Editing a minibinder against a Dreissena polymorpha TIR domain

The starting design is a 63-residue helical minibinder set against a TIR domain-containing protein from the zebra mussel, Dreissena polymorpha.

Target sequence: MIENQELQYAVFIMFSSKDDEFVRSCVYPKFEEYMHHEINCNRELVDKDFKIGLCILNETIRCTKLSAVIVVILSDNFCKSGFCLQEFDIVFRLGKPIVLMLKGEVDIKKAPQAIKDLFYTYVRIVWRLNDDGENELMNSWINVCYSILELGGNCIVDK

Starting design: SNKKEKKIYKKFIIKVLKANIKENKKNGKKKIILSEKFKERILKLLKEFGDEEAIELFEAVRQ

The two are predicted to dock like this:
Amino acid sequence: MIENQELQYAVFIMFSSKDDEFVRSCVYPKFEEYMHHEINCNRELVDKDFKIGLCILNETIRCTKLSAVIVVILSDNFCKSGFCLQEFDIVFRLGKPIVLMLKGEVDIKKAPQAIKDLFYTYVRIVWRLNDDGENELMNSWINVCYSILELGGNCIVDK
Amino acid sequence: SNKKEKKIYKKFIIKVLKANIKENKKNGKKKIILSEKFKERILKLLKEFGDEEAIELFEAVRQ
Repeated sequence: MIENQELQYAVFIMFSSKDDEFVRSCVYPKFEEYMHHEINCNRELVDKDFKIGLCILNETIRCTKLSAVIVVILSDNFCKSGFCLQEFDIVFRLGKPIVLMLKGEVDIKKAPQAIKDLFYTYVRIVWRLNDDGENELMNSWINVCYSILELGGNCIVDK
Repeated sequence: SNKKEKKIYKKFIIKVLKANIKENKKNGKKKIILSEKFKERILKLLKEFGDEEAIELFEAVRQ
């Protein structure tokens, strides 16, 4: 019933458009280095053919079903965007595993309960500004990849 | 179709294993965090496909 969607991507990255430069410069290149061509995004970041307008939510649903793990870039921008929270709610209800990547300090008190539950349940993946003003991942990138693999494997291998 | 999904996941595993080996050669072996459940799943999957080369990659990575 809920089965038979063939996976095409390892990761679908969900982020606010206001975090585009962060994803483009920091997050996506690392995923591409380790996961080449197995990545998709809810925004046109490196793929120029993202559907526009009212079809954006339908593309999010389709891309979510085609992806093993959903990576949410959690930021104050994300939490302030009604559209991002709507997309998150749809993705959350589809039951895919979700990994949070925190961009800096996020006011979690105002986040939806589903996001709070994820935040407090799992080891947090955190990006912070270093002394040079550049975003730095506080976790080992390779261990982040293994965590994503483990979550995706729960959906694929244990079926 | 389940076989296709497992093949994509296997490809992803191999890419991460190769990246880990490359990093280990450059920077020395570092502690990685792999649950026992995850290790069993990787081996089960790689054996299902008979991918002996990938199994050797995995053994080279794990502690």

Binder helix 1 lays Y9, F12, V16 and N20 along the target helix bearing Y146 and L149, while its E5 rests near the target's N-terminus. The following binder loop meets target Y146 and E150, and helix 2 adds F38 and R41. All structures are predicted, and each effect on binding is a computed judgement of the interface, not a measurement.

1. K37R leaves predicted binding about the same. Binder K37, in helix 2, has no steady partner, and the arginine's new salt bridge to target D158 brings no evident benefit. The start remains the working design.

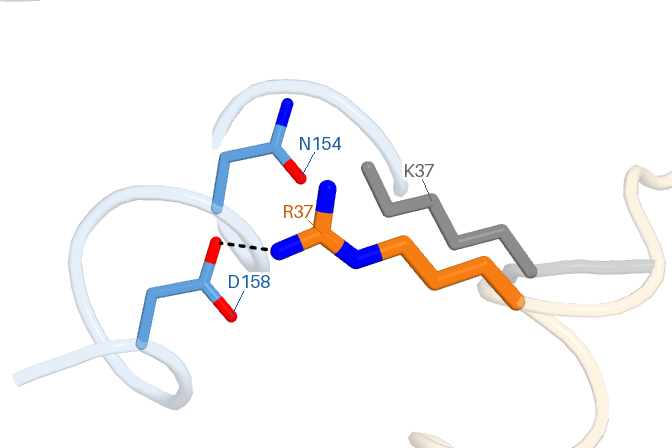
K37R, with the old side chain in gray, the new one in orange, and target N154 and D158 in blue. These views use one predicted model apiece and draw its polar contacts as dashes; some don't hold up in repeat predictions, and the text doesn't count them.

2. R41I underperforms in silico and is dropped. In helix 2, the arginine hydrogen-bonds to target N154, leans on V157 and pairs with D158. Isoleucine cannot make the polar links, which may be why the edited binder has no reliable placement.

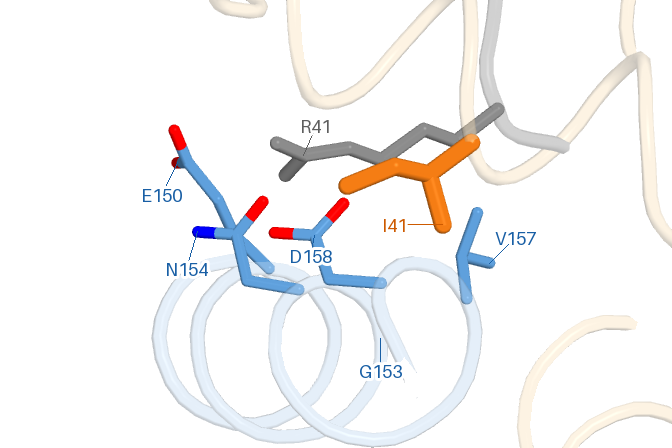
R41I beside target N154, V157 and D158.

3. E5N gives a far better predicted binder. Near the start of helix 1, glutamate merely rests against target E6 and L7, whereas asparagine keeps the L7 contact and hydrogen-bonds to the backbone of Q5 and L7. The short amide probably secures this loop, and removing a negative charge beside target E6 may help. This becomes the working design.

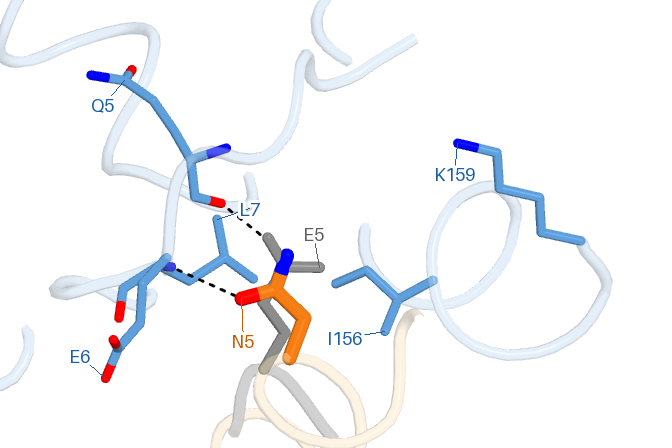
E5N with target Q5, E6 and L7.

4. Y9D with N20Q is predicted to destabilize the complex greatly. Binder Y9 covers target L149, G153, I156 and V157, while binder N20 hydrogen-bonds to target Y146. The edited design cannot be placed with confidence and is discarded. A carboxylate on that nonpolar patch is a plausible cause, but the edits are not separated.

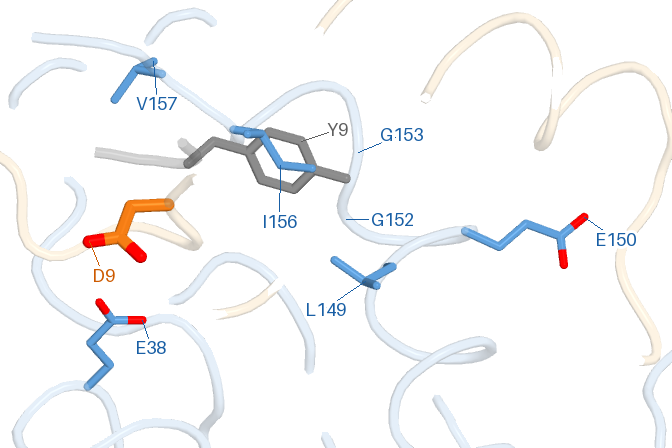
Y9D among target L149, G153, I156 and V157.

5. I8F with R62F outperforms the working design in silico. In helix 1, isoleucine touches target E6 and L7, whereas phenylalanine spans target L7, Q8, Y9, A10 and E38. In helix 3, the previously unengaged position 62 now meets target Y146. Either ring could help by covering more surface, and both are carried forward into the working design.

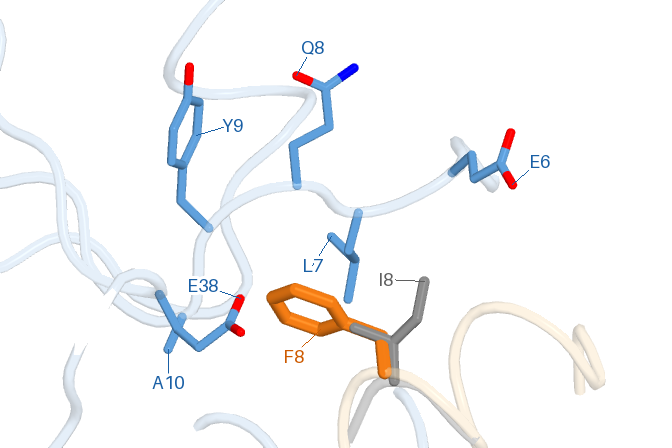
I8F against target L7, Q8, Y9, A10 and E38.

6. Y9D with L34V is expected to be a much weaker binder. Aspartate trades the tyrosine's broad packing and its hydrogen bonds to the backbone of target L149 and G153 for a contact with K159, and the binder shifts. The loop valine keeps target Y146 but loses E150. Both designs containing Y9D fare badly, which suggests that the ring matters. Neither edit is kept.

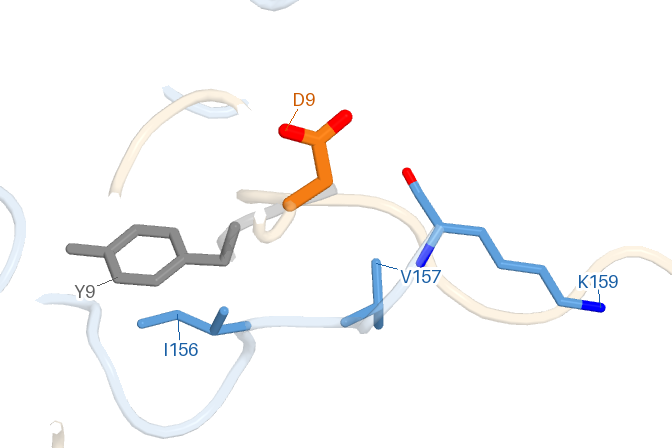
Y9D near target I156, V157 and K159, with the old binder laid onto the new pose.

7. I32M with R41I underperforms by a wide margin in silico and is set aside. The loop methionine touches target Y146 as isoleucine does. Binder position 41 keeps its contact with target V157 but loses hydrogen bonds to N154 and the backbone of G153, V157 and D158. Given design 2, R41I probably accounts for at least part of the decline.

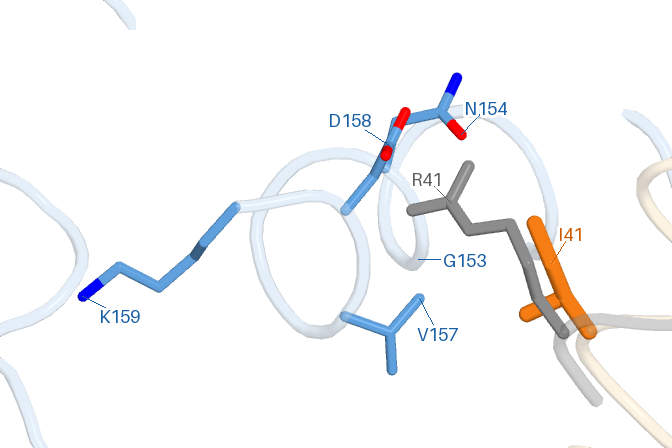
R41I with target G153, N154, V157, D158 and K159.

8. F12M makes little difference to predicted binding and is not adopted. The helix 1 phenylalanine sits among target A10, M35, I148 and L149. Methionine keeps A10 and L149 and reaches target A68, so a flexible hydrophobic side chain seems able to serve here too.

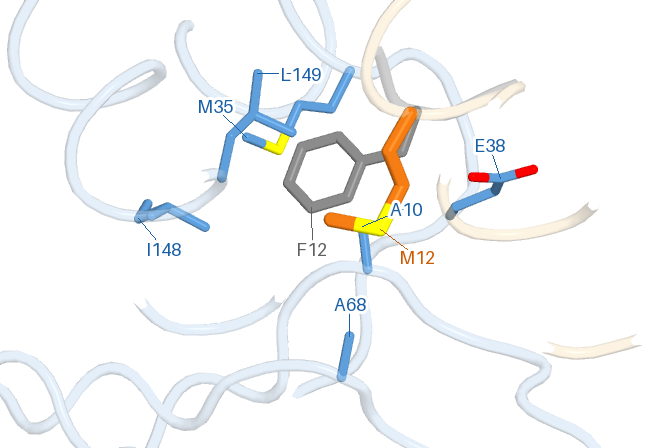
F12M among target A10, M35, A68, I148 and L149.

9. K37R, tried on the present working design, again performs comparably in silico. Lysine has no lasting contact and arginine only grazes target K159, consistent with a peripheral position. Lysine stays.

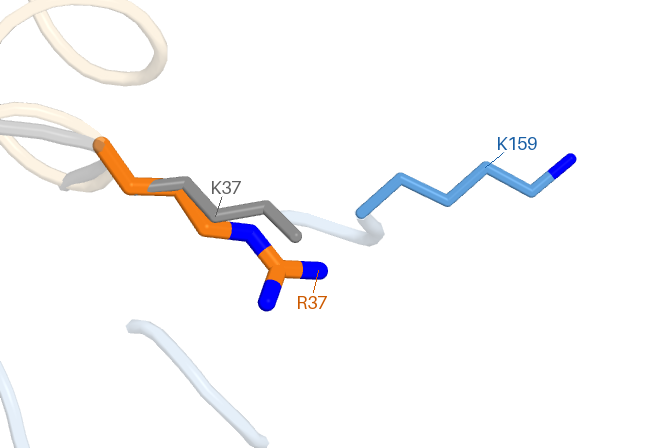
K37R near target K159.

10. F8L with N20H yields a far poorer predicted binder and is rejected. Leucine retains target L7 and Q8 but no longer reaches target Y9, A10 or E38. Histidine preserves the asparagine's contacts, including the hydrogen bond to target Y146. The lost packing points toward F8L, although the bulkier histidine may also carry a cost.

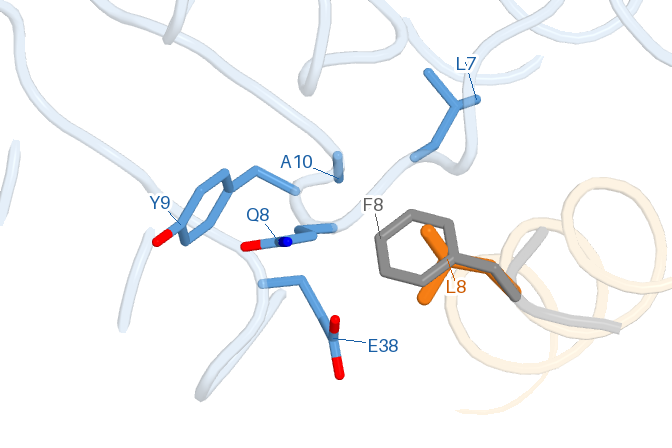
F8L against target L7, Q8, Y9, A10 and E38.

11. N5L with V16Y is predicted to destabilize the complex severely. No dependable arrangement emerges, and the pair is dropped. Leucine lacks the amide that binder N5 offers to the backbone of target Q5 and L7. Tyrosine may be too large where valine fits against target C145, Y146 and L149. Either edit could be responsible.

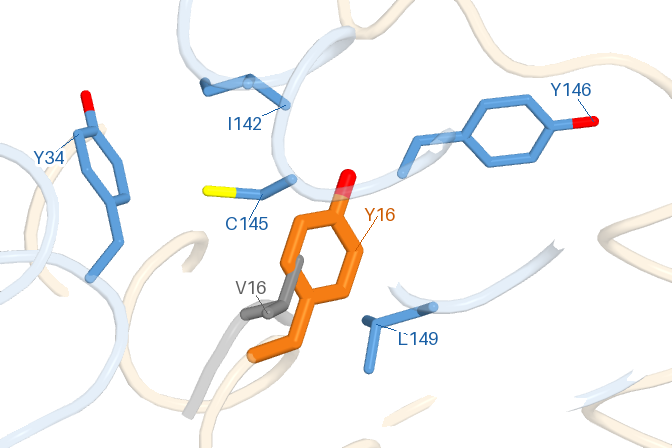
V16Y beside target C145, Y146 and L149.

12. N20L is expected to make a far weaker binder and is not kept. The helix 1 asparagine lies against target I142 and hydrogen-bonds to Y146; with leucine, the binder's placement becomes uncertain. The two side chains are similar in size, so the loss of polarity is the likely problem.

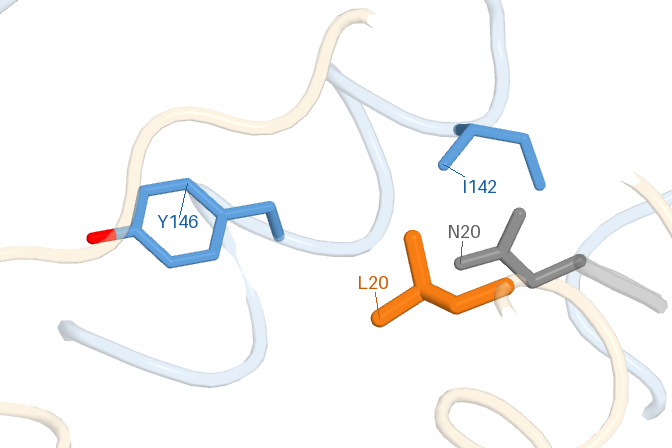
N20L with target I142 and Y146.

13. V61Y strongly underperforms in silico, so valine stays. In helix 3, valine just brushes target Y146, and tyrosine finds no stable partner. Binder K31 and I33 lose their backbone hydrogen bonds to target N143, although binder R41 gains contacts. The larger side chain may disturb the binder's loop indirectly.

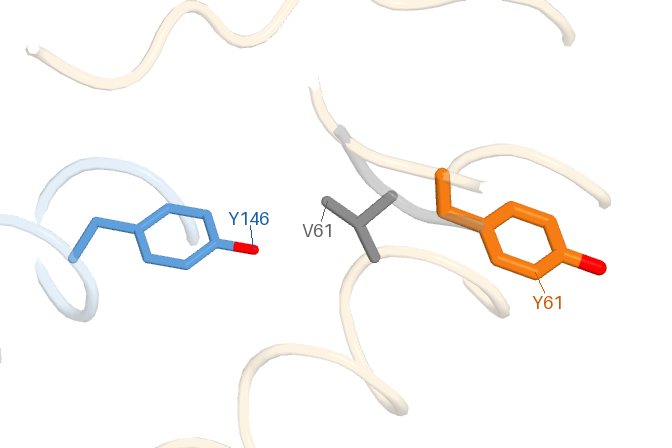
V61Y near target Y146.

14. I33G is a poorer predicted binder and is left behind. Glycine keeps the loop's backbone hydrogen bond to target N143 but gives up the isoleucine's packing against that residue. The missing side chain, perhaps with added loop flexibility, could explain the result.

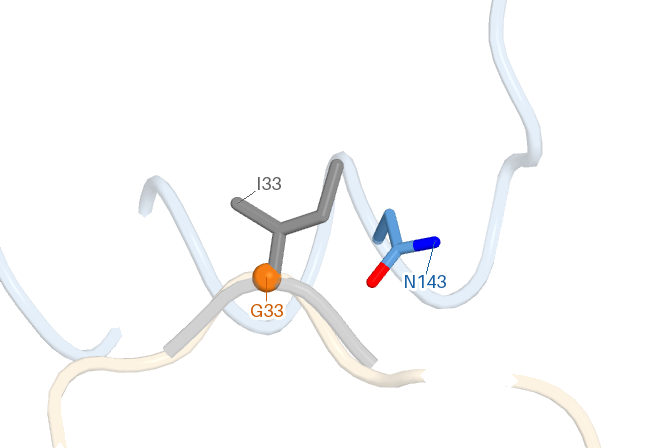
I33G beside target N143.

15. A19Q with N20H is predicted to destabilize the complex. In helix 1, glutamine keeps the alanine's contact with target Y34 and adds a hydrogen bond to E33, while histidine retains target I142 and Y146. These contacts do not explain the decline, though some packing is lost elsewhere. Both N20H designs fall short, but neither isolates it. The working design stands.

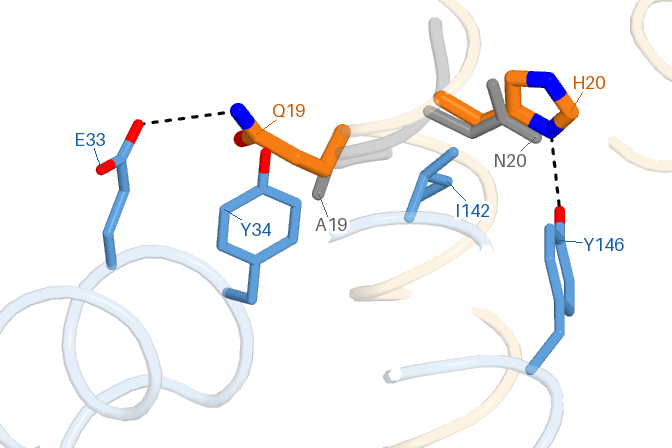
A19Q and N20H with target E33, Y34, I142 and Y146.

16. K11A is about neutral for predicted binding and is not taken up. Binder K11, in helix 1, pairs with target E38 in the starting design but has no persistent contact in the working design. Alanine has none either, so there appears to be little to lose.

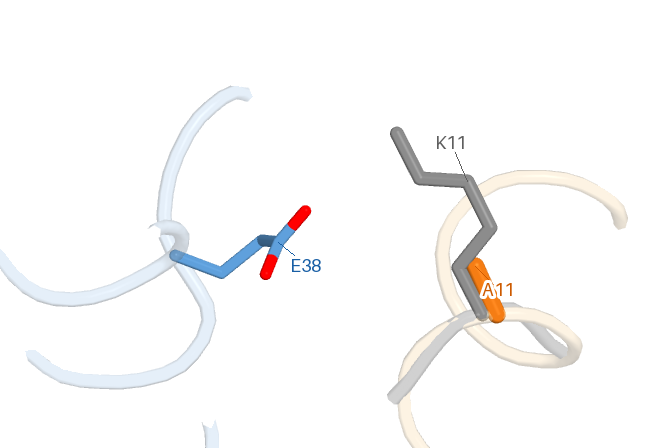
K11A near target E38.

17. Y9K with K15F gives a much poorer predicted binder, which is discarded. One edit puts a charge where tyrosine covers target L149, I156 and V157. The other removes a helix 1 lysine that forms a salt bridge with target E38 and hydrogen-bonds to the backbone of H36. Both look costly, but the new complex is too uncertain to interpret.

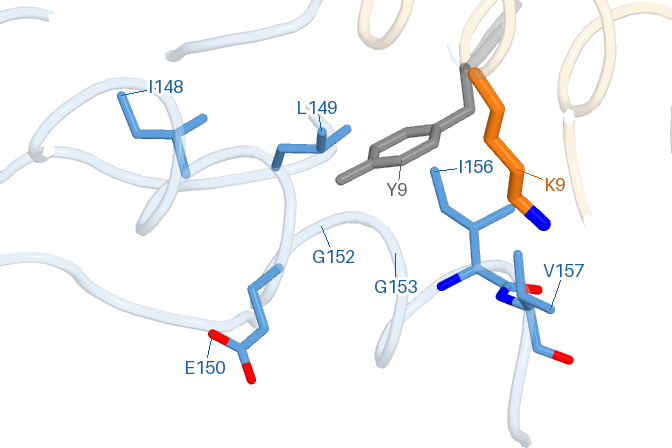
Y9K among target L149, G152, G153, I156 and V157.

18. S35K roughly matches the working design in silico. The loop serine's hydrogen bond to target E150 gives way to lysine packing against the same residue, with no salt bridge despite the opposite charges. The site seems to accept either contact, and serine stays.

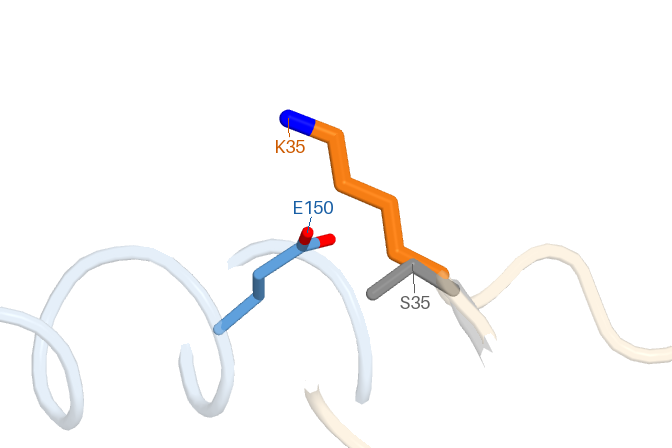
S35K beside target E150.

The best design overall is design 5, which carries E5N, I8F and R62F. It is a far better predicted binder than the start, and its interface is modelled with confidence.

Final design: SNKKNKKFYKKFIIKVLKANIKENKKNGKKKIILSEKFKERILKLLKEFGDEEAIELFEAVFQ

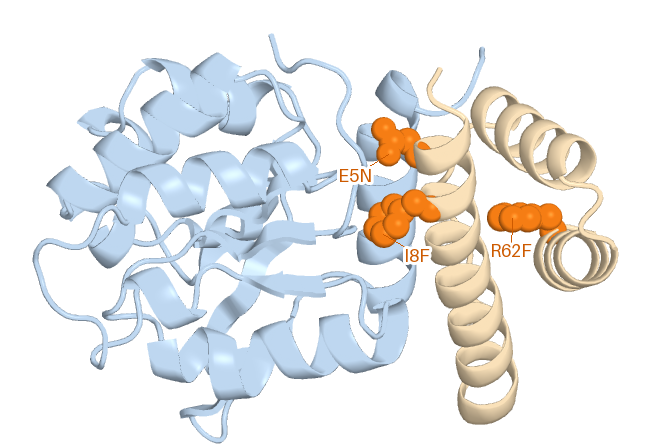
The whole final complex, with the target in pale blue, the binder in pale orange and the side chains changed by E5N, I8F and R62F as orange spheres.

The predictions favor a binder whose helix 1 combines hydrophobic packing with well-placed polar groups. They prefer asparagine at position 5 to engage the backbone of the target's N-terminal loop, and at 20 to meet target Y146. Between these, the favored design has tyrosine at 9 over target L149 and G153, a sizeable hydrophobe at 12 (methionine does about as well as phenylalanine), lysine at 15 facing target E38, and a compact valine at 16. Phenylalanines at 8 and 62 are favored as a pair, and the evidence for positions 9, 15 and 16 also comes only from paired edits.

Beyond helix 1, the predictions favor isoleucine at 33 against target N143, and arginine at 41 to hydrogen-bond with the target's C-terminal stretch. Binder positions 11, 35 and 37 tolerate the edits tried. The changes to avoid are nonpolar replacements at 20 or 41, glycine at 33, a bulky ring at 61 and, probably, a charge at 9 or a smaller side chain at 8.